# Side-chain replacements in a nanobody against a RelE/ParE family toxin

The target is a type II toxin-antitoxin system RelE/ParE family toxin from Lachnospiraceae: MFGGNAALATSLFARINAMQQASVIKDIVMMPTFHFHKLSGNMDGFFAIDVKTRRDLWRIIIQPLDENEEPYDPCNIDEIAGVVRIVEVKEVSKHYE

The starting binder is a 125-residue nanobody (VHH): EVQLVESGGGVVQPGGSLRLSCAASGFTFSKIGMSWVRQAPGKGPEWVSSINSNGDDTLYADSVKGRFTISRDNSKNTLYLQMNSLRPEDTALYYCARDFWGSKTTFKLNRFDHSSQGTLVTVSS

Modelled complex:
């Protein structure tokens, strides 16, 4: 678990809690400290949020889902952010860049 | 519908002990890691402890390490927090939450996938 880093665990919980309080995914997209951004390649249709800071390299990987719990295809976040109410947390992982 | 119900809080003297429980339903408890979080009056939430889905890996905040023990019973869908050597600074509303280490979790935004109000722990003489 984060290599024993309690501060990262604290931040992860706060961000998950904030997402559960959001009305739609747009509320998450607009949170500046989350650094919400699109992933590409084999992660097309997935998005990343910083667990704590960009420097920590830890990310929460999420996928917006429709009302049938299916991924959007195509996934254009600018068009759907105001209506997405279901999110899957794919993983919490460290990026080595 | 996901539900998390905490219990076991109360008023205790410094140095005392309490055991908190979190009863889970509406998801496959044995596939999900869990956490305890607390919120003291006038402060933001503070992560306390986490446990992975099968219970063999745990993590504690420095402020509680050595005094608190997280555990789970997957046959009863219940998460526990044994709190020993309690101090006044442990006074807070305690609640459990699902965590996401090693597991996918789908949730609906603006849904209380835990209808919990938490359980209040007050440590004072």

The site on the target combines a helical face, including Phe13, Ile16, Met19 and Gln20, with strand residues Ile86 to Lys90, Val92 and Trp58. Loops contribute Met1, Phe2, Ala22 to Val24, Glu69 and Arg85, among others. Numbering runs sequentially along each chain and follows no antibody scheme.

Every structure and every change in binding here comes from computation, not measurement. Each round applies its replacements to the best design so far.

## The CDR3 loop and the edge of CDR2

Round 1. Is T58G with L109V predicted to be a gain-of-affinity pair?

Result: No, predicted affinity falls. Neither this variant nor the start can be placed reliably on the target, so contacts cannot explain why. Glycine may loosen the binder's strand at the end of CDR2, while valine shortens a hydrophobic side chain in CDR3.

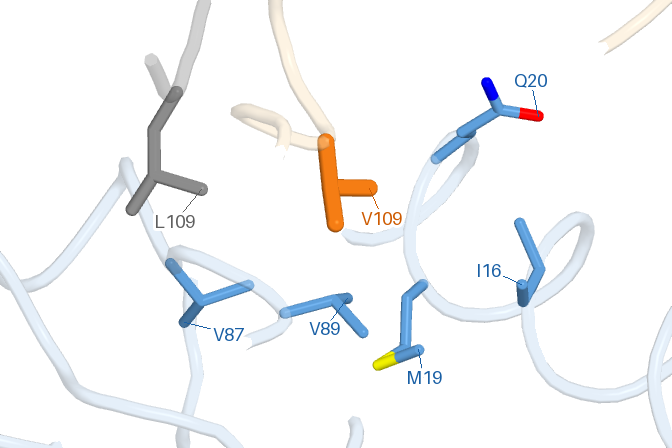
L109V, with the old binder laid onto the new pose, the old side chain in gray, the new one in orange, and target Ile16, Met19, Gln20, Val87 and Val89 in blue. These views use one predicted model apiece and draw its polar contacts as dashes; the text goes by what most predictions agree on, which may be fewer bonds.

Round 2. What would you expect if L109I and N110R were applied to the binder?

Result: Expect weaker binding, likely. Isoleucine moves the branch at position 109 next to the backbone, and arginine adds a long, positive neighbour. The pose remains uncertain, and either change could be responsible.

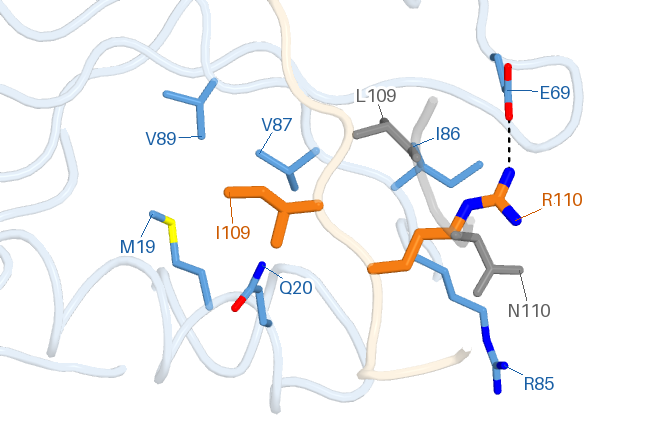
L109I and N110R near target Met19, Glu69, Arg85 and Val87, with the old binder laid onto the new pose.

Round 3. Is the variant with L59V and L109W predicted to bind more tightly or more loosely than the best design so far?

Result: More loosely, by prediction. One binder leucine shrinks and the other becomes a bulky aromatic residue. Both positions stay hydrophobic, so shape may matter, but there is no dependable pose to confirm it.

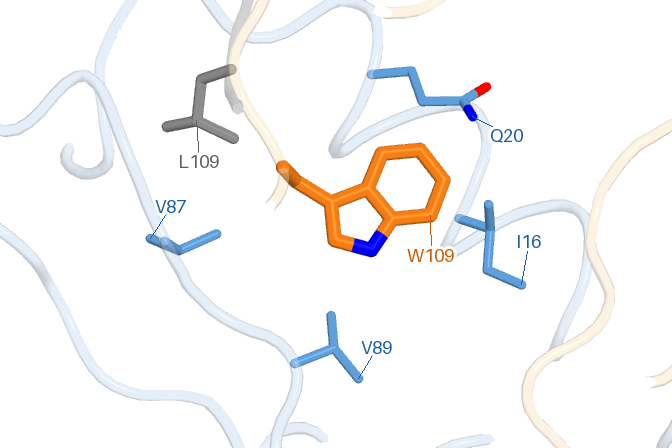
L109W near target Ile16, Gln20, Val87 and Val89, with the old binder laid onto the new pose.

Round 4. K104D with F107E: keep or toss, binding-wise?

Result: Toss; predicted binding worsens. CDR3 trades a positive charge and an aromatic ring for acidic groups. With the binder's placement unresolved, the loss cannot be traced to a contact.

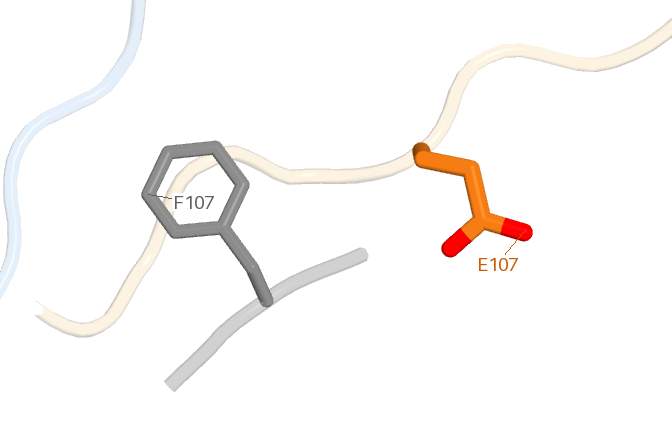
F107E, with the old binder laid onto the new pose and no target residue close enough to draw.

Round 5. Would F107D with D113N make a stronger or a weaker candidate?

Result: Weaker, the prediction suggests. Net charge is unchanged this time, but the binder again loses its ring at 107. That may be the shared cost, although the pose is still too doubtful to tell.

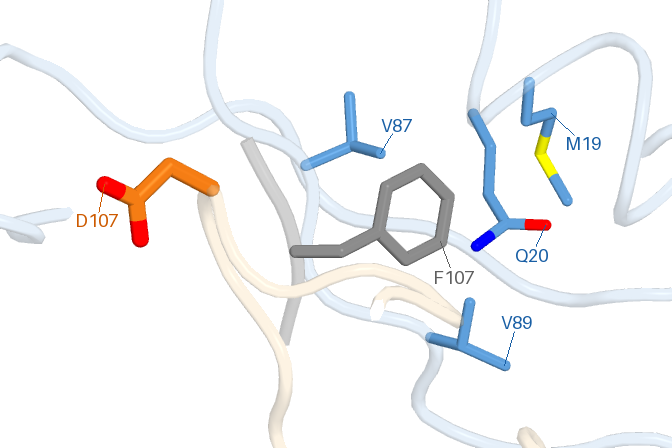
F107D with target Met19, Gln20, Val87 and Val89.

Round 6. Is W101G with F107E a predicted gain in affinity?

Result: No, computed affinity drops, and the start remains the best design so far. Removing both aromatic side chains leaves CDR3 with less surface to bury and probably more flexibility. Again, no trustworthy contacts are available.

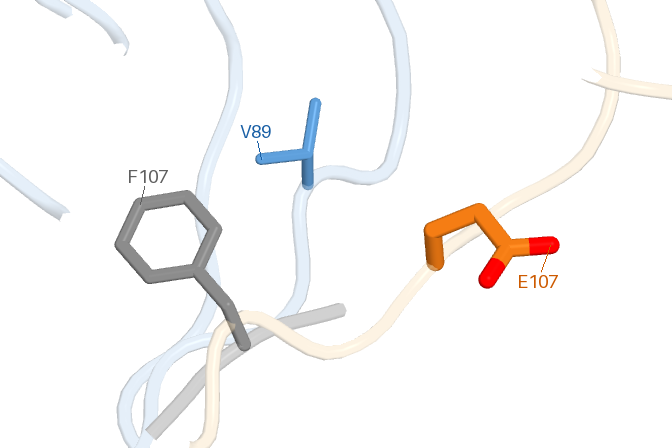
F107E near target Val89, with the old binder laid onto the new pose.

## Around the target's N-terminus and helical face

Round 7. What would you expect from W101F alone?

Result: Expect stronger binding, probably. The binder now takes a well-defined pose, with its Phe101 against target Phe2, Trp58 and Val92. A plausible reading is that this hydrophobic cluster accommodates a phenyl ring more readily than tryptophan's larger indole. W101F is carried forward.

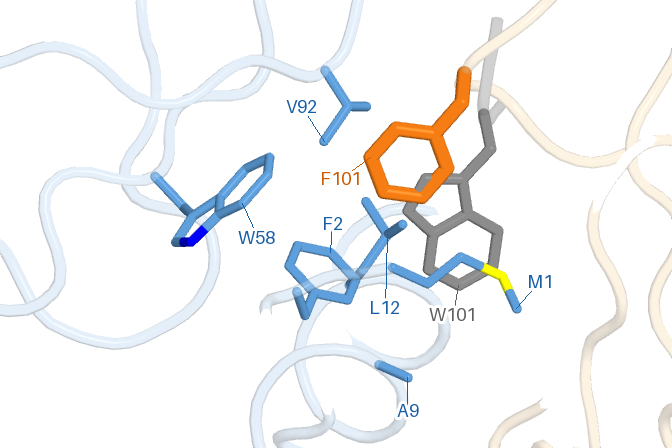
W101F among target Met1, Phe2, Leu12, Trp58 and Val92.

Round 8. Does the variant with L59N and F112V bind more tightly or more loosely in the prediction?

Result: More tightly, as modelled, and both replacements stay. Binder Leu59 lies against target Met1, Gly4, Asn5 and Ala6, whereas the polar Asn59 touches only Met1. Position 112 just grazes target Gln20 and Gln21 with either side chain, and valine also brushes Asn17.

Elsewhere, binder Trp47 gains a backbone hydrogen bond to target Thr10, Ala97 meets target Phe13, and Phe101 reaches target Met1. Binder Asp57 loses its hydrogen bond to the Met1 backbone, and Pro45 leaves target Asn17. The binder may sit better on the helix as a result, though neither replacement can take sole credit.

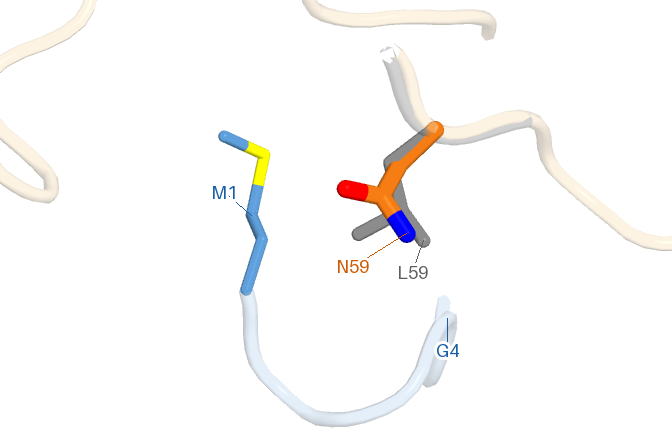
L59N near target Met1 and Gly4, with the old binder laid onto the new pose.

Round 9. N59L with V112N: keep or toss?

Result: Toss; computed binding worsens. Leu59 recovers its broader contact and the Asp57 hydrogen bond returns, but the gains just made by binder Trp47, Ala97 and Phe101 disappear. Asn112 only skims target Asn17. This reversal suggests that leucine's local packing comes at the expense of more useful contacts nearby, although Asn112 may contribute.

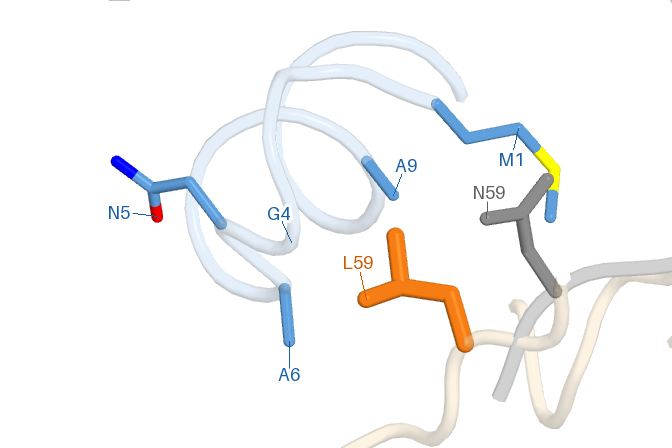
N59L with target Met1, Gly4, Asn5, Ala6 and Ala9.

Round 10. Would V112D make a stronger or a weaker candidate?

Result: Neither; it seems equivalent in the prediction, so Val112 stays. Aspartate turns a marginal contact into a salt bridge with target Arg85, and the pose shifts. Binder Phe100 leaves target Ile16 and gains Lys90 and Glu91, while Trp47 reaches target Met1. Binder Lys104 loses target Glu88, and Thr105 loses its backbone pairing with target Val89. The gains and losses appear to cancel.

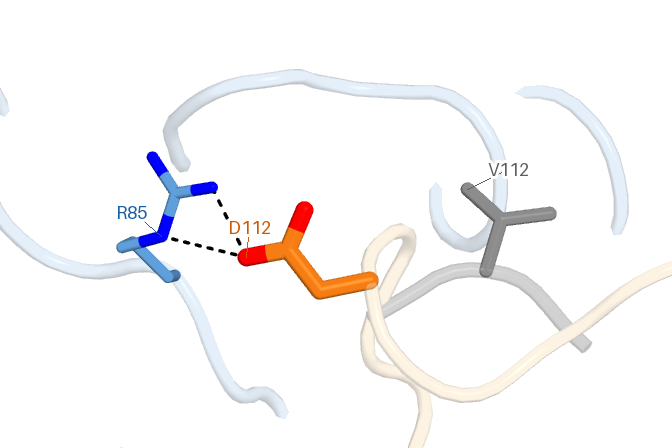
V112D near target Arg85, with the old binder laid onto the new pose.

## Where the target's helix meets its strand

Round 11. Is F100P with F107Y predicted to be a gain-of-affinity pair?

Result: Yes, predicted affinity improves, and both are carried forward. Pro100 retains phenylalanine's contacts with target Ile16 and Val89 and adds Leu12 and Val92. Its compact ring may fit this nonpolar patch while stiffening CDR3.

Tyr107 preserves the backbone pairing with target Val87 and the packing against Met19, Gln20 and Val89, but trades packing on Val87 for Ile16. Binder Leu109 exchanges target Ser23 for Met19, Arg111 gains a backbone hydrogen bond to target Gln20, and Trp47 takes over from Asn59 at target Met1. The effects of the two replacements cannot be separated.

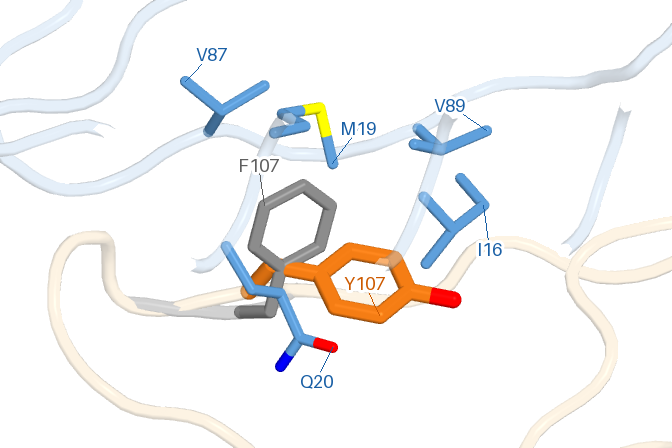
F107Y with target Ile16, Met19, Gln20, Val87 and Val89.

Round 12. What would you expect if R111L and V112D were applied together?

Result: Expect stronger binding, probably; both replacements are kept. Arg111 hydrogen-bonds to target Gln20. In a shifted pose, Leu111 instead nestles among target Ala22, Val24, Ile25, Ile28, Arg85, Ile86 and Val87, pairing its backbone with Arg85. Asp112 goes beyond valine's glancing contact, bonding backbone to backbone with target Gln20 and Ala22 and resting against Ser23.

The loop also changes register. Binder Thr106 replaces Lys104 against target Glu88 and Lys90, Tyr107 replaces Thr105 as the backbone partner of target Val89, and Leu109 pairs with target Val87. Since V112D alone makes little difference in round 10, leucine entering a largely hydrophobic pocket is the likelier driver. The background differs, however, and the replacements may cooperate.

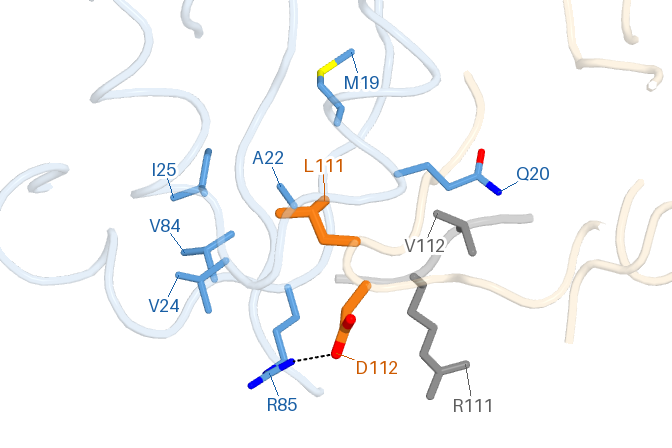
R111L and V112D near target Gln20, Ala22, Val24, Ile25 and Arg85, with the old binder laid onto the new pose.

## The strand edge and the surface around Phe13

Round 13. Is the variant with S35R and T106K expected to bind more tightly or more loosely than the best design so far?

Result: Far more loosely, by prediction, and it no longer has a reliable pose. The small binder Ser35 sits against target Phe13, where arginine may not fit. Thr106 hydrogen-bonds to target Glu88 and lies against Lys90. Lysine could in principle pair with Glu88, but it is much longer and may be repelled by Lys90. Either change could account for the loss.

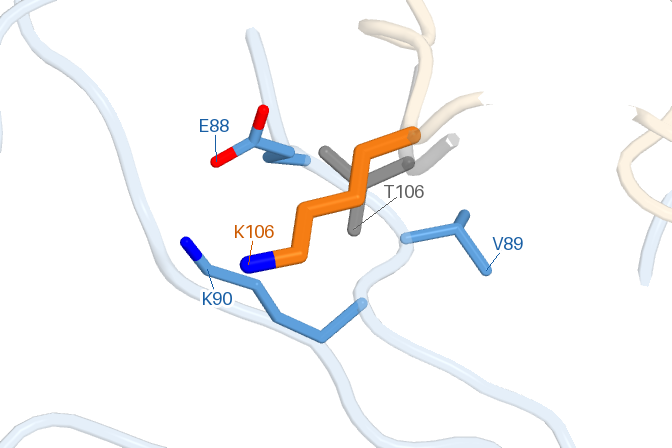
T106K with target Glu88, Val89 and Lys90.

Round 14. L109N: keep or toss, binding-wise?

Result: Toss; predicted binding worsens sharply, and the binder's placement becomes uncertain. Leu109 packs against target Met19, Gln20, Val87 and Val89 while its backbone pairs with Val87. Asparagine is similar in size but polar, and its amide is probably costly to bury here. The valine, isoleucine and tryptophan variants also fit a preference for leucine, though each carries a second replacement.

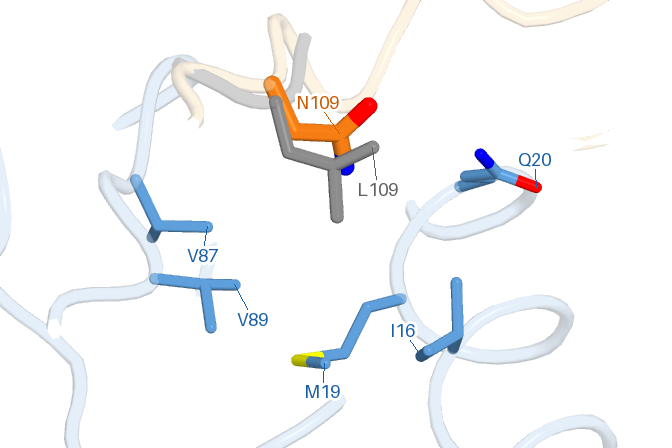
L109N with target Ile16, Met19, Gln20, Val87 and Val89.

Round 15. Would Y107N make a stronger or a weaker candidate?

Result: Much weaker, the prediction suggests, with no settled pose. Tyr107 both rests on target Val89 and pairs with its backbone. Asparagine has the same backbone groups, so the side chain appears to matter, perhaps by covering Val89 and favouring an extended strand. The earlier losses with acidic residues at 107 agree with this reading.

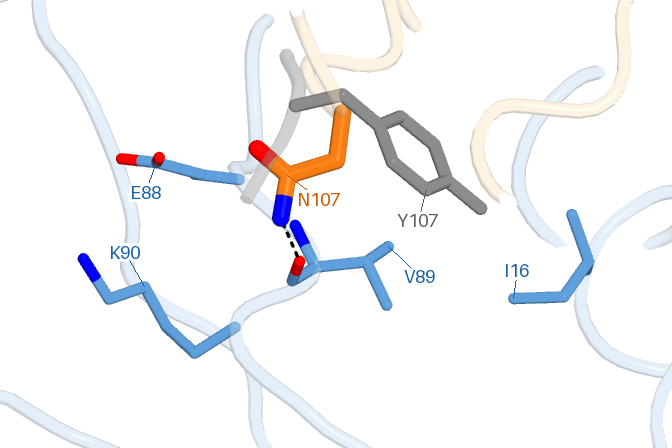
Y107N with target Ile16, Glu88, Val89 and Lys90.

Round 16. Is S35V with D113L a predicted gain in affinity?

Result: No, computed affinity declines, and neither replacement is kept. Val35 still touches target Phe13, but Leu113 loses aspartate's backbone pairing with target Gln20. Binder His114 loses its hydrogen bond to target Gln21, while Trp47 and Ala97 lose target Met1 and Phe13, respectively. New contacts from binder Phe101 to target Leu12 and from Ser115 to target Gln20 apparently do not compensate. Either replacement may disturb the fit.

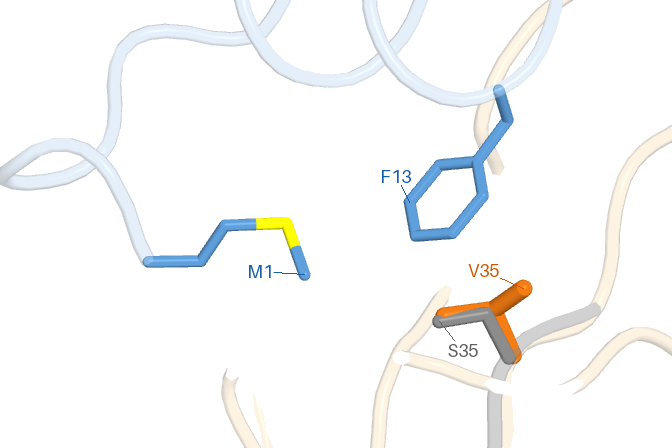
S35V with target Met1 and Phe13.

## The whole interface

The best design overall comes from round 12 and is predicted to bind far better than the start, with a confidently modelled interface. Relative to the start, it carries L59N, F100P, W101F, F107Y, R111L and F112D.

Its sequence is: EVQLVESGGGVVQPGGSLRLSCAASGFTFSKIGMSWVRQAPGKGPEWVSSINSNGDDTNYADSVKGRFTISRDNSKNTLYLQMNSLRPEDTALYYCARDPFGSKTTYKLNLDDHSSQGTLVTVSS

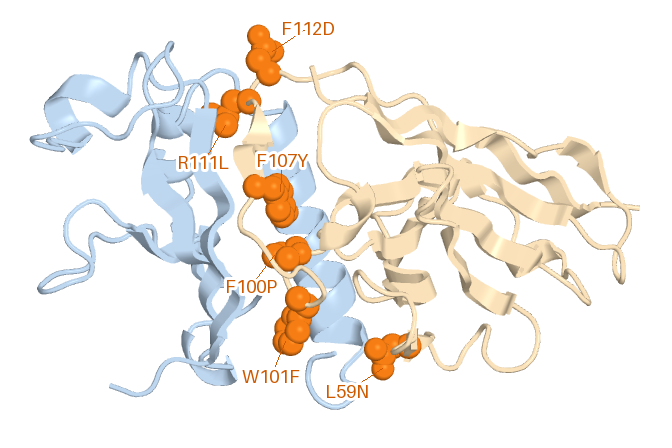
The whole final complex, with the target in pale blue, the binder in pale orange and side chains that differ from the start as orange spheres.

The predictions favour a CDR3 that runs along the target's strand, pairing the backbones of binder positions 107, 109 and 111 with target Val89, Val87 and Arg85. They favour an aromatic residue at 107 and leucines at 109 and 111 to cover the adjoining hydrophobic surface. Phenylalanine is preferred to tryptophan at 101, next to a compact Pro100.

Polar contacts border this core in the model. Binder Thr106 bonds to target Glu88, Lys108 forms a salt bridge with target Glu69, and the backbones of Asp112 and Asp113 hold target Gln20. Binder Ser35, Val37, Trp47, Ala97 and Asp99 surround target Phe13.

The predictions argue most clearly against a small polar residue such as asparagine at 107 or 109. On the less certain evidence of paired replacements, they also disfavour acids at 107, larger residues at 35, lysine at 106, and leucine at 59 or 113. Extra local packing or a new salt bridge does not ensure better predicted binding when contacts elsewhere are given up.